The target is a lipoyl-binding domain-containing protein from Thermoactinomycetaceae.

Target sequence: MKIQSSIVSSYHGTVVKIFHPFSLSFRKDQPLFLIRTKEGLLKEVVADSPGTIHSFEVSVGDEVVPGMILAYTEEDLSDYESGHDSKASETC

Starting antibody Fv, numbered sequentially along each chain: VH: QVQLEQSGAEVKKPGSSVKVSCKASGPNSLNFPVSWVRQAPGQGLEWMGRIVILYGLTNYAQKFQGRVTFTADKSTATSYMELRSLKSEDTAVYYCARPLNPGVGGSFGVWGLGTTVTVSS VL: DIVMTQSPLSLPVIPGEPASISCRSSQSLLRSYGNTYLDWYLQKPGQSPQLLIYLVSKRASGVPDRFSGSGSGTDFTLTISRVEAEDVGVYYCLQRYNNRSRTFGGGTKLEIK

This is the structural model for those sequences.
Amino acid sequence: MKIQSSIVSSYHGTVVKIFHPFSLSFRKDQPLFLIRTKEGLLKEVVADSPGTIHSFEVSVGDEVVPGMILAYTEEDLSDYESGHDSKASETC
Amino acid sequence: QVQLEQSGAEVKKPGSSVKVSCKASGPNSLNFPVSWVRQAPGQGLEWMGRIVILYGLTNYAQKFQGRVTFTADKSTATSYMELRSLKSEDTAVYYCARPLNPGVGGSFGVWGLGTTVTVSS
Amino acid sequence: DIVMTQSPLSLPVIPGEPASISCRSSQSLLRSYGNTYLDWYLQKPGQSPQLLIYLVSKRASGVPDRFSGSGSGTDFTLTISRVEAEDVGVYYCLQRYNNRSRTFGGGTKLEIK
Repeated sequence: MKIQSSIVSSYHGTVVKIFHPFSLSFRKDQPLFLIRTKEGLLKEVVADSPGTIHSFEVSVGDEVVPGMILAYTEEDLSDYESGHDSKASETC
Repeated sequence: QVQLEQSGAEVKKPGSSVKVSCKASGPNSLNFPVSWVRQAPGQGLEWMGRIVILYGLTNYAQKFQGRVTFTADKSTATSYMELRSLKSEDTAVYYCARPLNPGVGGSFGVWGLGTTVTVSS
Repeated sequence: DIVMTQSPLSLPVIPGEPASISCRSSQSLLRSYGNTYLDWYLQKPGQSPQLLIYLVSKRASGVPDRFSGSGSGTDFTLTISRVEAEDVGVYYCLQRYNNRSRTFGGGTKLEIK
């Protein structure tokens, strides 16, 4: 099942990078935005579900706040995703 | 469906200020940006700026920088536009507008009915 | 600021015939790997503006399919395949390339001959 949704910022800061997936498709936990907080920390905004970007609503250099919409999406809530992608955790 | 309710018409003298309200009724989210757009009699549409109600984050059009202030009351889902040092050229209908829902695009899908502000001596 | 130029300023039409409205931007409205940020709005007499087309070619909910948008980069067109009496009003394009600036075109008044 596909639903209309959005990606929101979890941070107050400045957009320093937008990760543009080739097909505009993204997976659960995929980084989509990089935010520099006013303290200078680099924070990622990640996808909570797989889906497709309909439109980006911010640009590099924009100030953002928690809850601000960064992109409109269509998210896929099919049974395929419910436990299959949980192996994708990685740390450096 | 969300509706935007604007405050009533105002008649003001030059040099004074006006504060117009825009309240969301019905289903709403505080993270949608609210834009203010004005239209002088017989003229086109002019974007004044926007506010994200949730944290009061604003962007003002350069023409209005220093004369306009947007504020918000999160508890009532209301945004405000205050325009200072009014001149006769500020006579216009002032609209608020925002996206309809988290659908495809951040376009102005919802508009208030407008607030007429008349500046005359 | 991005300048938006609309033509024609006035467009008298006969009902049932096609109409076409042009909008040109002073710079490209295309974002890298993203969309082109050009919308069309209609303001019917005595009403607030209403969204017709967003992101160049996407029809807003409830907009008849006789309305279509096209274009790329800096040149955009709104087409009405068969004009109806209810289509009268002023049409505006809008650029929303970034959050710091929005610019409407000067408007095109569509009226019945």

All structures and binding outcomes here are computed predictions, and none comes from an assay.

How does the variant with heavy-chain N31S and R50M and light-chain N99K stack up against the starting design?

Prediction: Behind it. In the starting design, heavy-chain N31 (CDR-H1) hydrogen-bonds to the backbone of target G67 and rests against G67 and I69, while heavy-chain R50 (CDR-H2) grazes target M68. Light-chain N99 (CDR-L3) hydrogen-bonds to target D62 and the E57 backbone. The variant cannot be placed reliably, so its contacts are unknown. Losing two well-placed amides may matter, but no substitution can be singled out. The starting design remains the current lead.

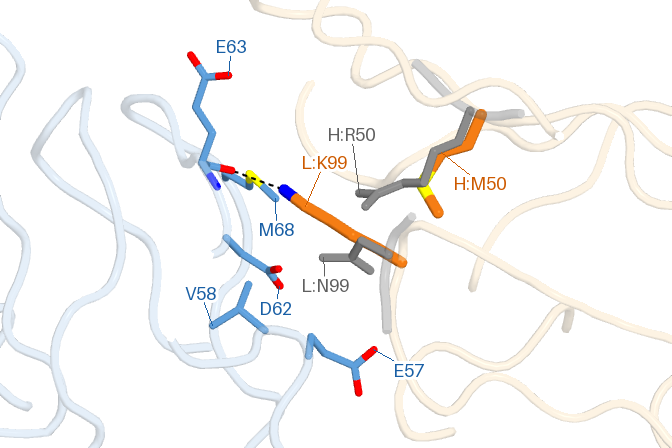
Light-chain N99K and heavy-chain R50M near target E57, D62 and M68, with old side chains gray, new ones orange and target residues blue. Each close-up shows one of several predicted models, with close polar atoms joined by dashes; only those that persist from model to model count as bonds in the text.

Can I order light-chain Y33N without worrying about losing binding?

Prediction: No, binding likely drops. Light-chain Y33, in CDR-L1, lies against target H20. The model finds no dependable binding arrangement with asparagine there. A plausible reading is that the shorter side chain cannot cover this target loop. Tyrosine stays for now.

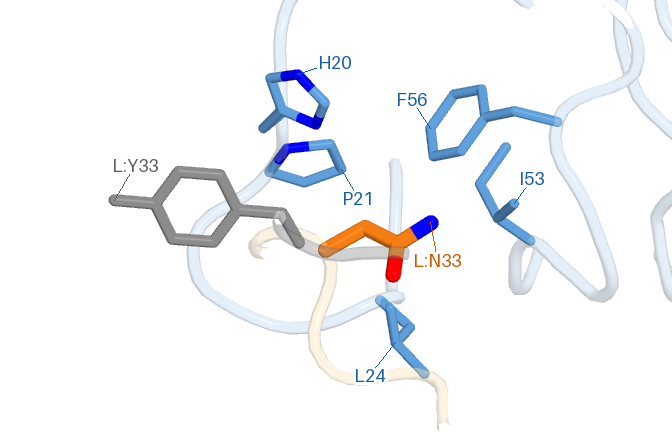
Light-chain Y33N beside target H20, L24 and F56.

What is the binding outcome of heavy-chain R50F, Y55F and G105I?

Prediction: A reduction. Heavy-chain Y55 (CDR-H2) sits against target V65 and P66. Heavy-chain R50 only brushes target M68, and heavy-chain G105 (CDR-H3) brushes target S55, E57 and Y72. The variant's position is uncertain, so contacts cannot explain the result. Isoleucine could crowd a spot suited to glycine, though the lost charge or hydroxyl could also matter. The current lead stands.

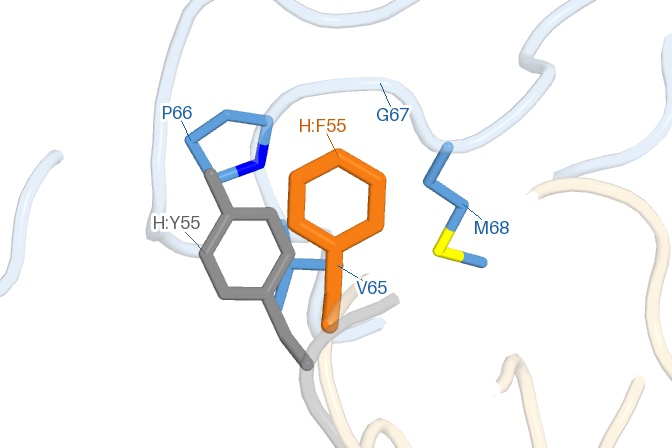
Heavy-chain Y55F, overlaid on the earlier design's pose, near target V65, P66 and M68.

Is heavy-chain G103S bad news for binding?

Prediction: No, it is neutral news. Heavy-chain G103, in CDR-H3, skims target Q4 and Y72. Serine makes firmer contact with Q4, while heavy-chain N31 loses its contact with target I69. The position seems to have room for a side chain, but serine brings no net benefit and is not kept.

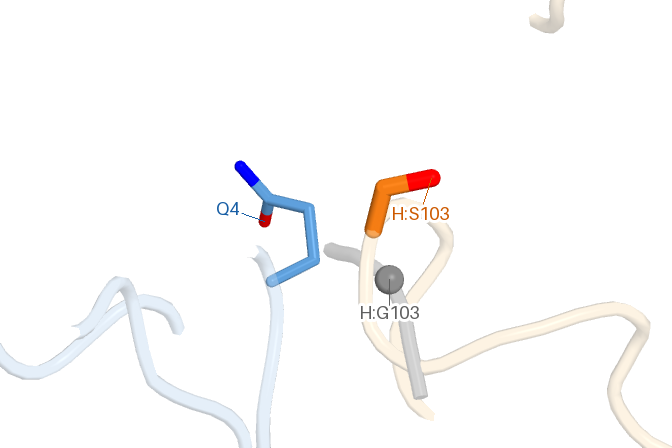
Heavy-chain G103S next to target Q4.

Does the variant with light-chain Y37F and N98K gain or lose affinity?

Prediction: It loses affinity. Light-chain Y37 (CDR-L1) hydrogen-bonds to the backbone of target F56, and light-chain N98 (CDR-L3) lies at the fringe of target S59. No trustworthy complex emerges for the variant. Phenylalanine lacks the hydroxyl for that bond, a reasonable suspect, although the lysine may contribute. Neither substitution is retained.

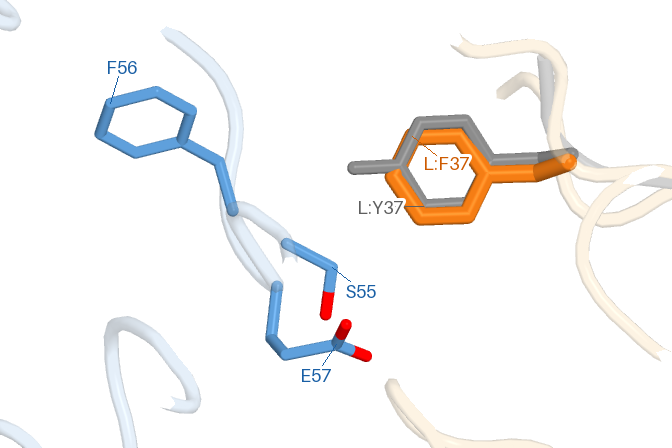
Light-chain Y37F, overlaid on the earlier design's pose, beside target S55, F56 and E57.

How does the variant with heavy-chain L57M and light-chain Y33E and N35Q compare with the current lead?

Prediction: Far ahead of it. In CDR-L1, light-chain Y33 contacts target H20, whereas E33 lies against I18, H20 and F56. Light-chain Q35 keeps the asparagine's hydrogen bond to the target H54 backbone and trades contact with S55 for L24 and H54. In CDR-H2, heavy-chain M57 retains the leucine's contacts with target E63 and V65, but not M68.

The interface also shifts elsewhere. Heavy-chain R50 replaces light-chain R96 as the salt-bridge partner of target E57. Heavy-chain G105 gains a backbone hydrogen bond to target S55, heavy-chain P102 reaches target Q4, and heavy-chain N31 loses packing against target G67. Long, flexible side chains may help CDR-L1 settle onto the target, but the credit belongs to the set. All three substitutions enter the current lead.

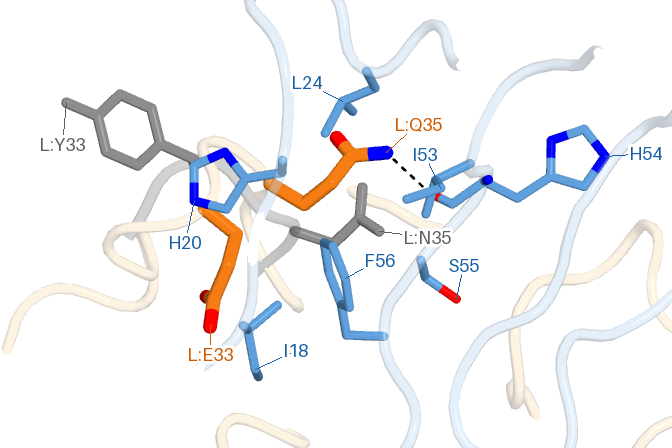
Light-chain Y33E and N35Q among target I18, H20, L24, H54 and F56.

Can I order light-chain R31G with Y37K and expect binding to hold?

Prediction: No, binding likely drops sharply. Light-chain R31 (CDR-L1) hydrogen-bonds to target S59 and the V58 backbone, while glycine makes no lasting contact. Light-chain K37 preserves the tyrosine's bond to the target F56 backbone but leans on F56 instead of S55. Light-chain Q35 shifts from target L24 toward S55 and F56, and light-chain N99 loses its bond to target E57. Removing the arginine's hydrogen bonds probably hurts, though its effect is not isolated. Both substitutions are dropped.

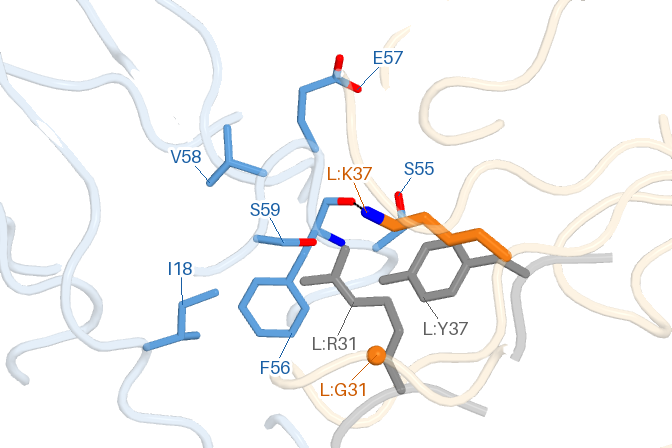
Light-chain Y37K and R31G along target S55, F56, V58 and S59.

What happens to binding with heavy-chain N31F?

Prediction: A large reduction. Heavy-chain N31 hydrogen-bonds to the backbone of target G67 and rests on I69. Phenylalanine cannot make that bond with its side chain and only skims both residues. This stretch of target loop appears to favor a compact polar partner over a bulky ring, so asparagine stays.

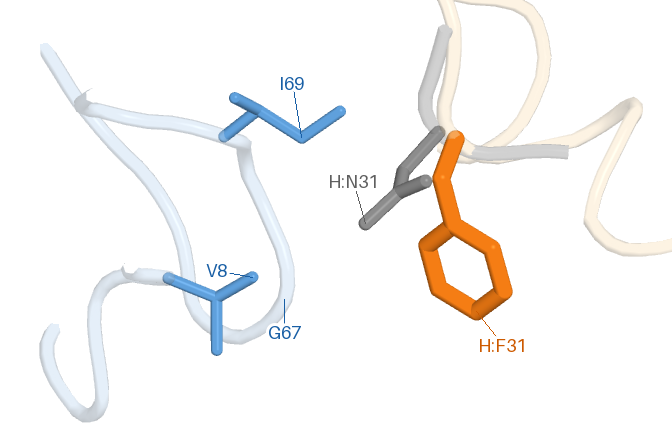
Heavy-chain N31F near target V8, G67 and I69.

Is heavy-chain G106D bad news for binding?

Prediction: Yes, binding suffers badly. In the current lead, heavy-chain G106 (CDR-H3) grazes target S55, E57 and Y72. Aspartate presses against E57 and Y72 and hydrogen-bonds to Y72, but puts its negative charge beside that of E57. Target E57 switches its salt bridge from heavy-chain R50 back to light-chain R96, and heavy-chain G105 loses its bond to target S55. Repulsion and rearrangement probably outweigh the added contacts. Glycine is retained.

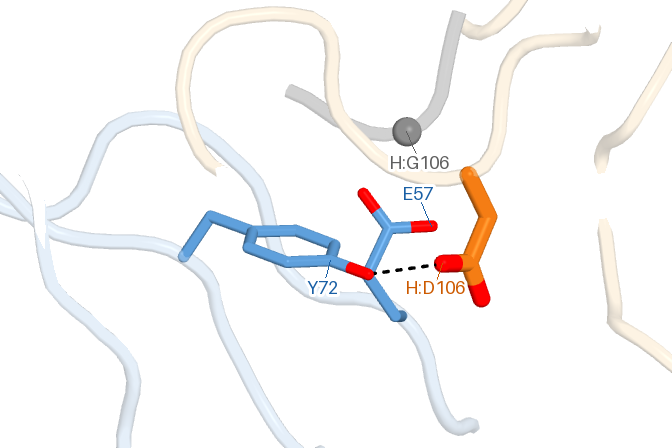
Heavy-chain G106D beside target E57 and Y72.

Does the variant with heavy-chain F32S and light-chain Y37Q gain or lose affinity?

Prediction: It loses a great deal. Heavy-chain F32 (CDR-H1) covers target I69 and Y72, whereas serine just brushes I69. Light-chain Q37 keeps the bond to the target F56 backbone but gives up the tyrosine's contact with S55. Light-chain Q35 and N99 pick up contacts, while heavy-chain P102 leaves target S5 and light-chain R31 loses its bond to target S59. The two rings seem to supply packing that these polar replacements cannot, though their shares are unknown. The current lead is unchanged.

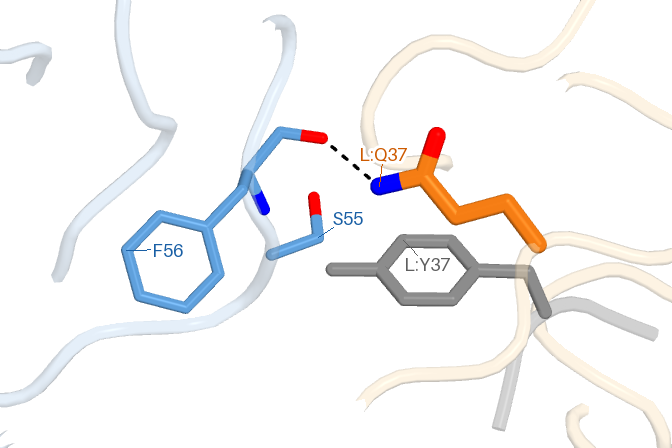
Light-chain Y37Q beside target S55 and F56.

Where does the variant with heavy-chain F32L and G103R and light-chain R31H stand against the current lead?

Prediction: Far behind it. The substitutions replace the heavy-chain ring on target I69 and Y72, a heavy-chain glycine near target Q4 and H54, and the light-chain arginine bonded to target V58 and S59. The resulting complex is too uncertain to read. Leucine offers less surface than phenylalanine and histidine less reach than arginine, but this variant alone cannot identify the cause. It is set aside.

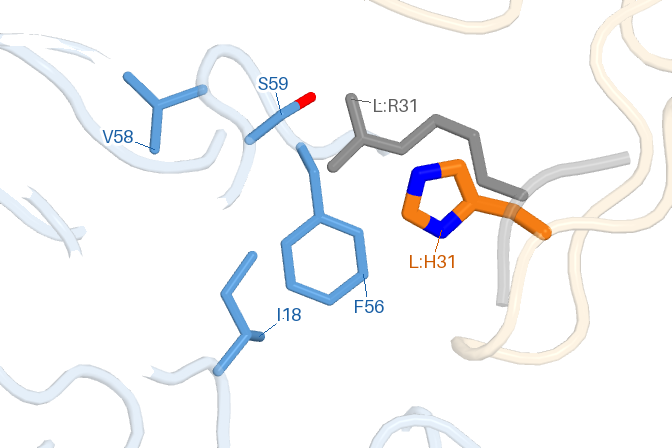
Light-chain R31H near target F56, V58 and S59.

Can I order heavy-chain G103R by itself without worrying about losing binding?

Prediction: Yes, binding should improve. Like glycine, heavy-chain R103 brushes target Q4 and H54, and it also comes within reach of E74. Heavy-chain G105 and light-chain L55 both lose their interactions with target S55. Attraction to the acidic E74 may explain the gain, although the contact is light in this model. The previous variant's drop therefore probably involves heavy-chain F32L, light-chain R31H or both. G103R joins the current lead.

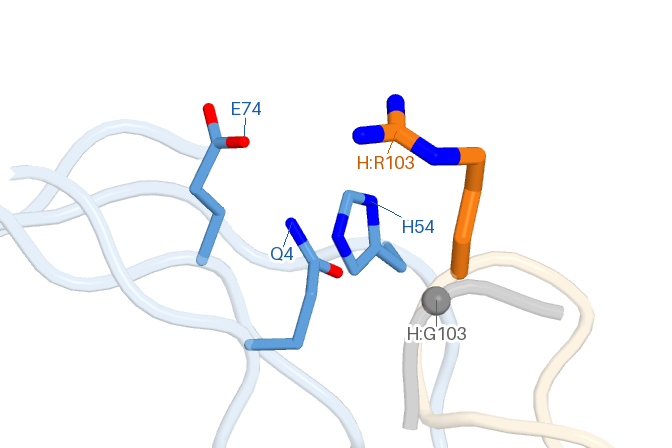
Heavy-chain G103R near target Q4, H54 and E74.

What is the binding outcome of light-chain R102F?

Prediction: A large reduction. Light-chain R102, in CDR-L3, has only glancing contact with target E57, and the phenylalanine variant has no reliable placement. So faint a contact does not explain the drop. The arginine may balance nearby negative charge or support the shape of its loop, and it stays.

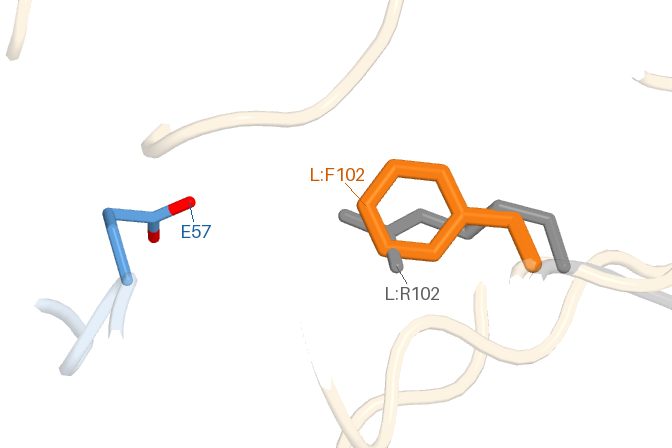
Light-chain R102F near target E57.

Are heavy-chain F32Y and Y55T together bad news for binding?

Prediction: No, good news: binding rises. Heavy-chain Y32 preserves the aromatic contact with target I69 and Y72. In the current lead, heavy-chain Y55 lies against target V65 and P66 and hydrogen-bonds to the P66 backbone. Threonine gives up P66 and rests on V65 and M68. Its small, branched side chain may fit that nonpolar patch well, but either substitution could drive the gain. Both are carried forward.

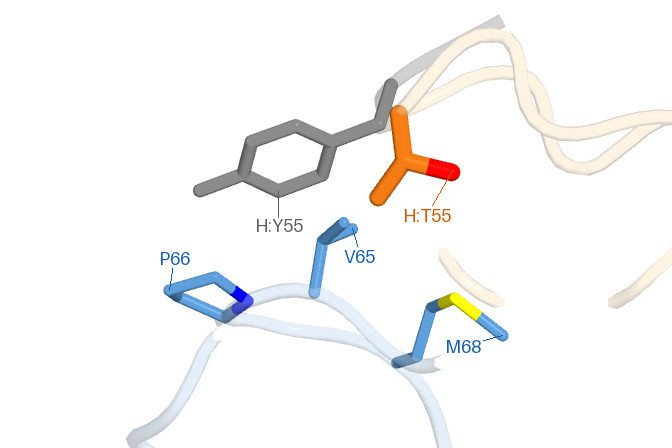
Heavy-chain Y55T against target V65, P66 and M68.

Does the variant with heavy-chain Y32V and L54F and light-chain E33D gain or lose affinity?

Prediction: It loses affinity by a wide margin. Heavy-chain V32 only grazes target I69, where tyrosine covers I69 and Y72. Heavy-chain L54 (CDR-H2) rests on target G67, but F54 finds no stable contact, and heavy-chain N31 loses its hold on G67 and I69. Light-chain D33 keeps target F56 but loses I18 and H20, with light-chain S32 now bonding to H20. Aspartate has the same charge as glutamate, so those lost contacts suggest that length matters. Any of the three could cause the drop, and none is kept.

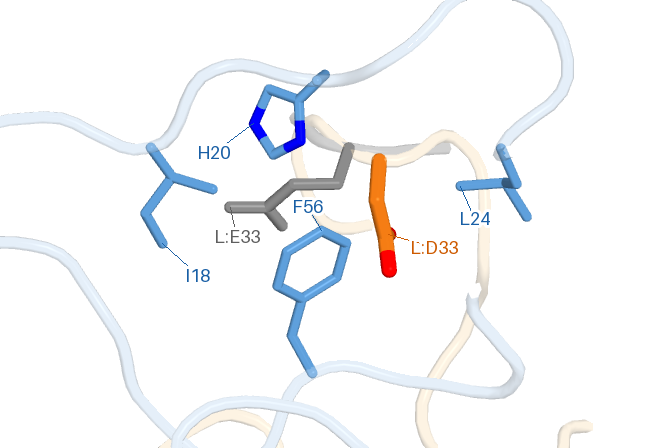
Light-chain E33D near target I18, H20 and F56.

How does the variant with heavy-chain Y32F and light-chain E33N and N99H stack up against the current lead?

Prediction: Well behind it, by a large margin. Heavy-chain Y32 covers target I69 and Y72, light-chain E33 spans target I18, H20 and F56, and light-chain N99 bonds to target E57 and D62. The model cannot settle on a position for the variant. Phenylalanine makes the same contacts as heavy-chain Y32 in earlier leads, so the light-chain substitutions are likelier suspects, though neither is isolated. The current lead holds.

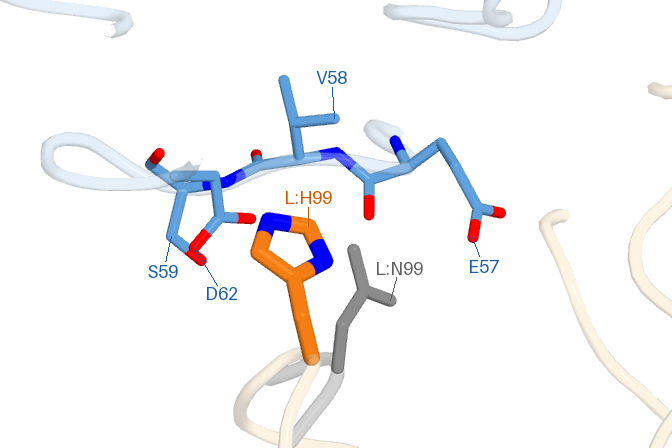
Light-chain N99H, overlaid on the earlier design's pose, near target E57, S59 and D62.

Can I order heavy-chain P33I and expect binding to hold?

Prediction: No, binding likely falls steeply. Heavy-chain P33, in CDR-H1, makes only slight contact with target E57 and Y72, and the isoleucine complex is too uncertain to offer an explanation. Proline restricts the backbone and may hold the neighboring heavy-chain N31 and Y32 in place. It is retained.

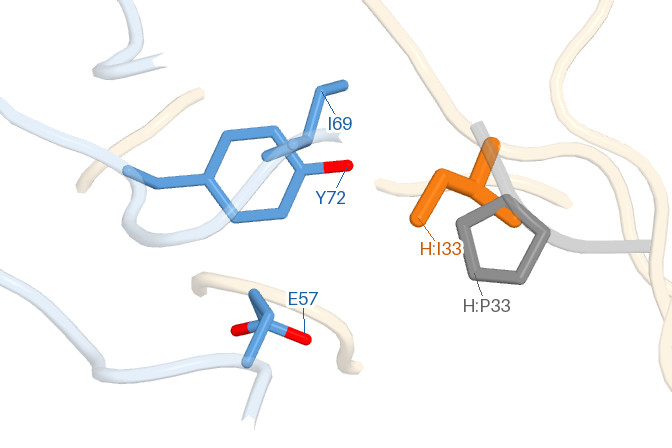
Heavy-chain P33I near target E57, I69 and Y72.

What happens to binding with light-chain R31D and R100G?

Prediction: A large reduction. Light-chain D31 loses the arginine's bonds to target V58 and S59 and merely skims F56. Light-chain R100 (CDR-L3) forms a salt bridge with target D62, which glycine cannot replace. Light-chain Q35 and Y37 also lose contact with target L24 and S55, respectively. Removing two positive charges and adding a negative one probably suits this acidic surface poorly. Neither substitution is kept.

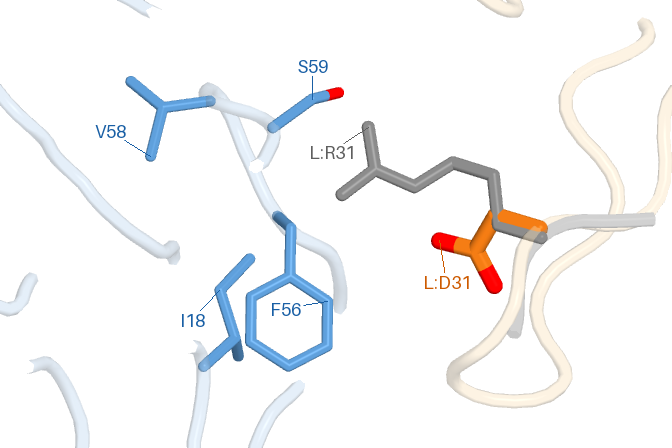
Light-chain R31D near target F56, V58 and S59.

The best design carries heavy-chain F32Y, Y55T, L57M and G103R and light-chain Y33E and N35Q. It is predicted to bind far better than the starting design, and its interface is modelled with confidence.

Final sequence: VH: QVQLEQSGAEVKKPGSSVKVSCKASGPNSLNYPVSWVRQAPGQGLEWMGRIVILTGMTNYAQKFQGRVTFTADKSTATSYMELRSLKSEDTAVYYCARPLNPRVGGSFGVWGLGTTVTVSS VL: DIVMTQSPLSLPVIPGEPASISCRSSQSLLRSEGQTYLDWYLQKPGQSPQLLIYLVSKRASGVPDRFSGSGSGTDFTLTISRVEAEDVGVYYCLQRYNNRSRTFGGGTKLEIK

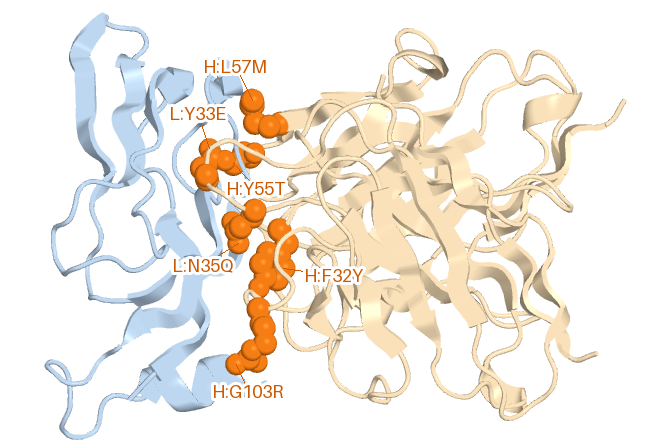
The final complex, with the target pale blue, the binder pale orange and side chains that differ from the start shown as orange spheres.

The predictions favor positive charges facing the target's acidic residues. In the final model, heavy-chain R50 pairs with target E57, heavy-chain R103 with target E74, and light-chain R100 with target D62. They also favor hydrogen-bond partners along the target backbone: light-chain Q35 at H54, Y37 at F56, N99 at E57 and R31 at V58, plus heavy-chain N31 at G67.

For packing, the models prefer an aromatic ring at heavy-chain 32 over target I69 and Y72, with heavy-chain P102 against target Q4, S5 and Y72. Heavy-chain L54, T55 and M57 cover the target surface around V65, G67 and M68, and light-chain E33 has the length to span target I18, H20 and F56. Several of these preferences rest on combined substitutions and are less certain individually.

The predictions argue against an acid beside target E57, a bulky ring at heavy-chain 31, and short side chains at light-chain 31 and 33. They also favor leaving heavy-chain P33 and G106 and light-chain R102 in place, since the substitutions tried there lower predicted binding greatly even though those residues have little direct contact with the target.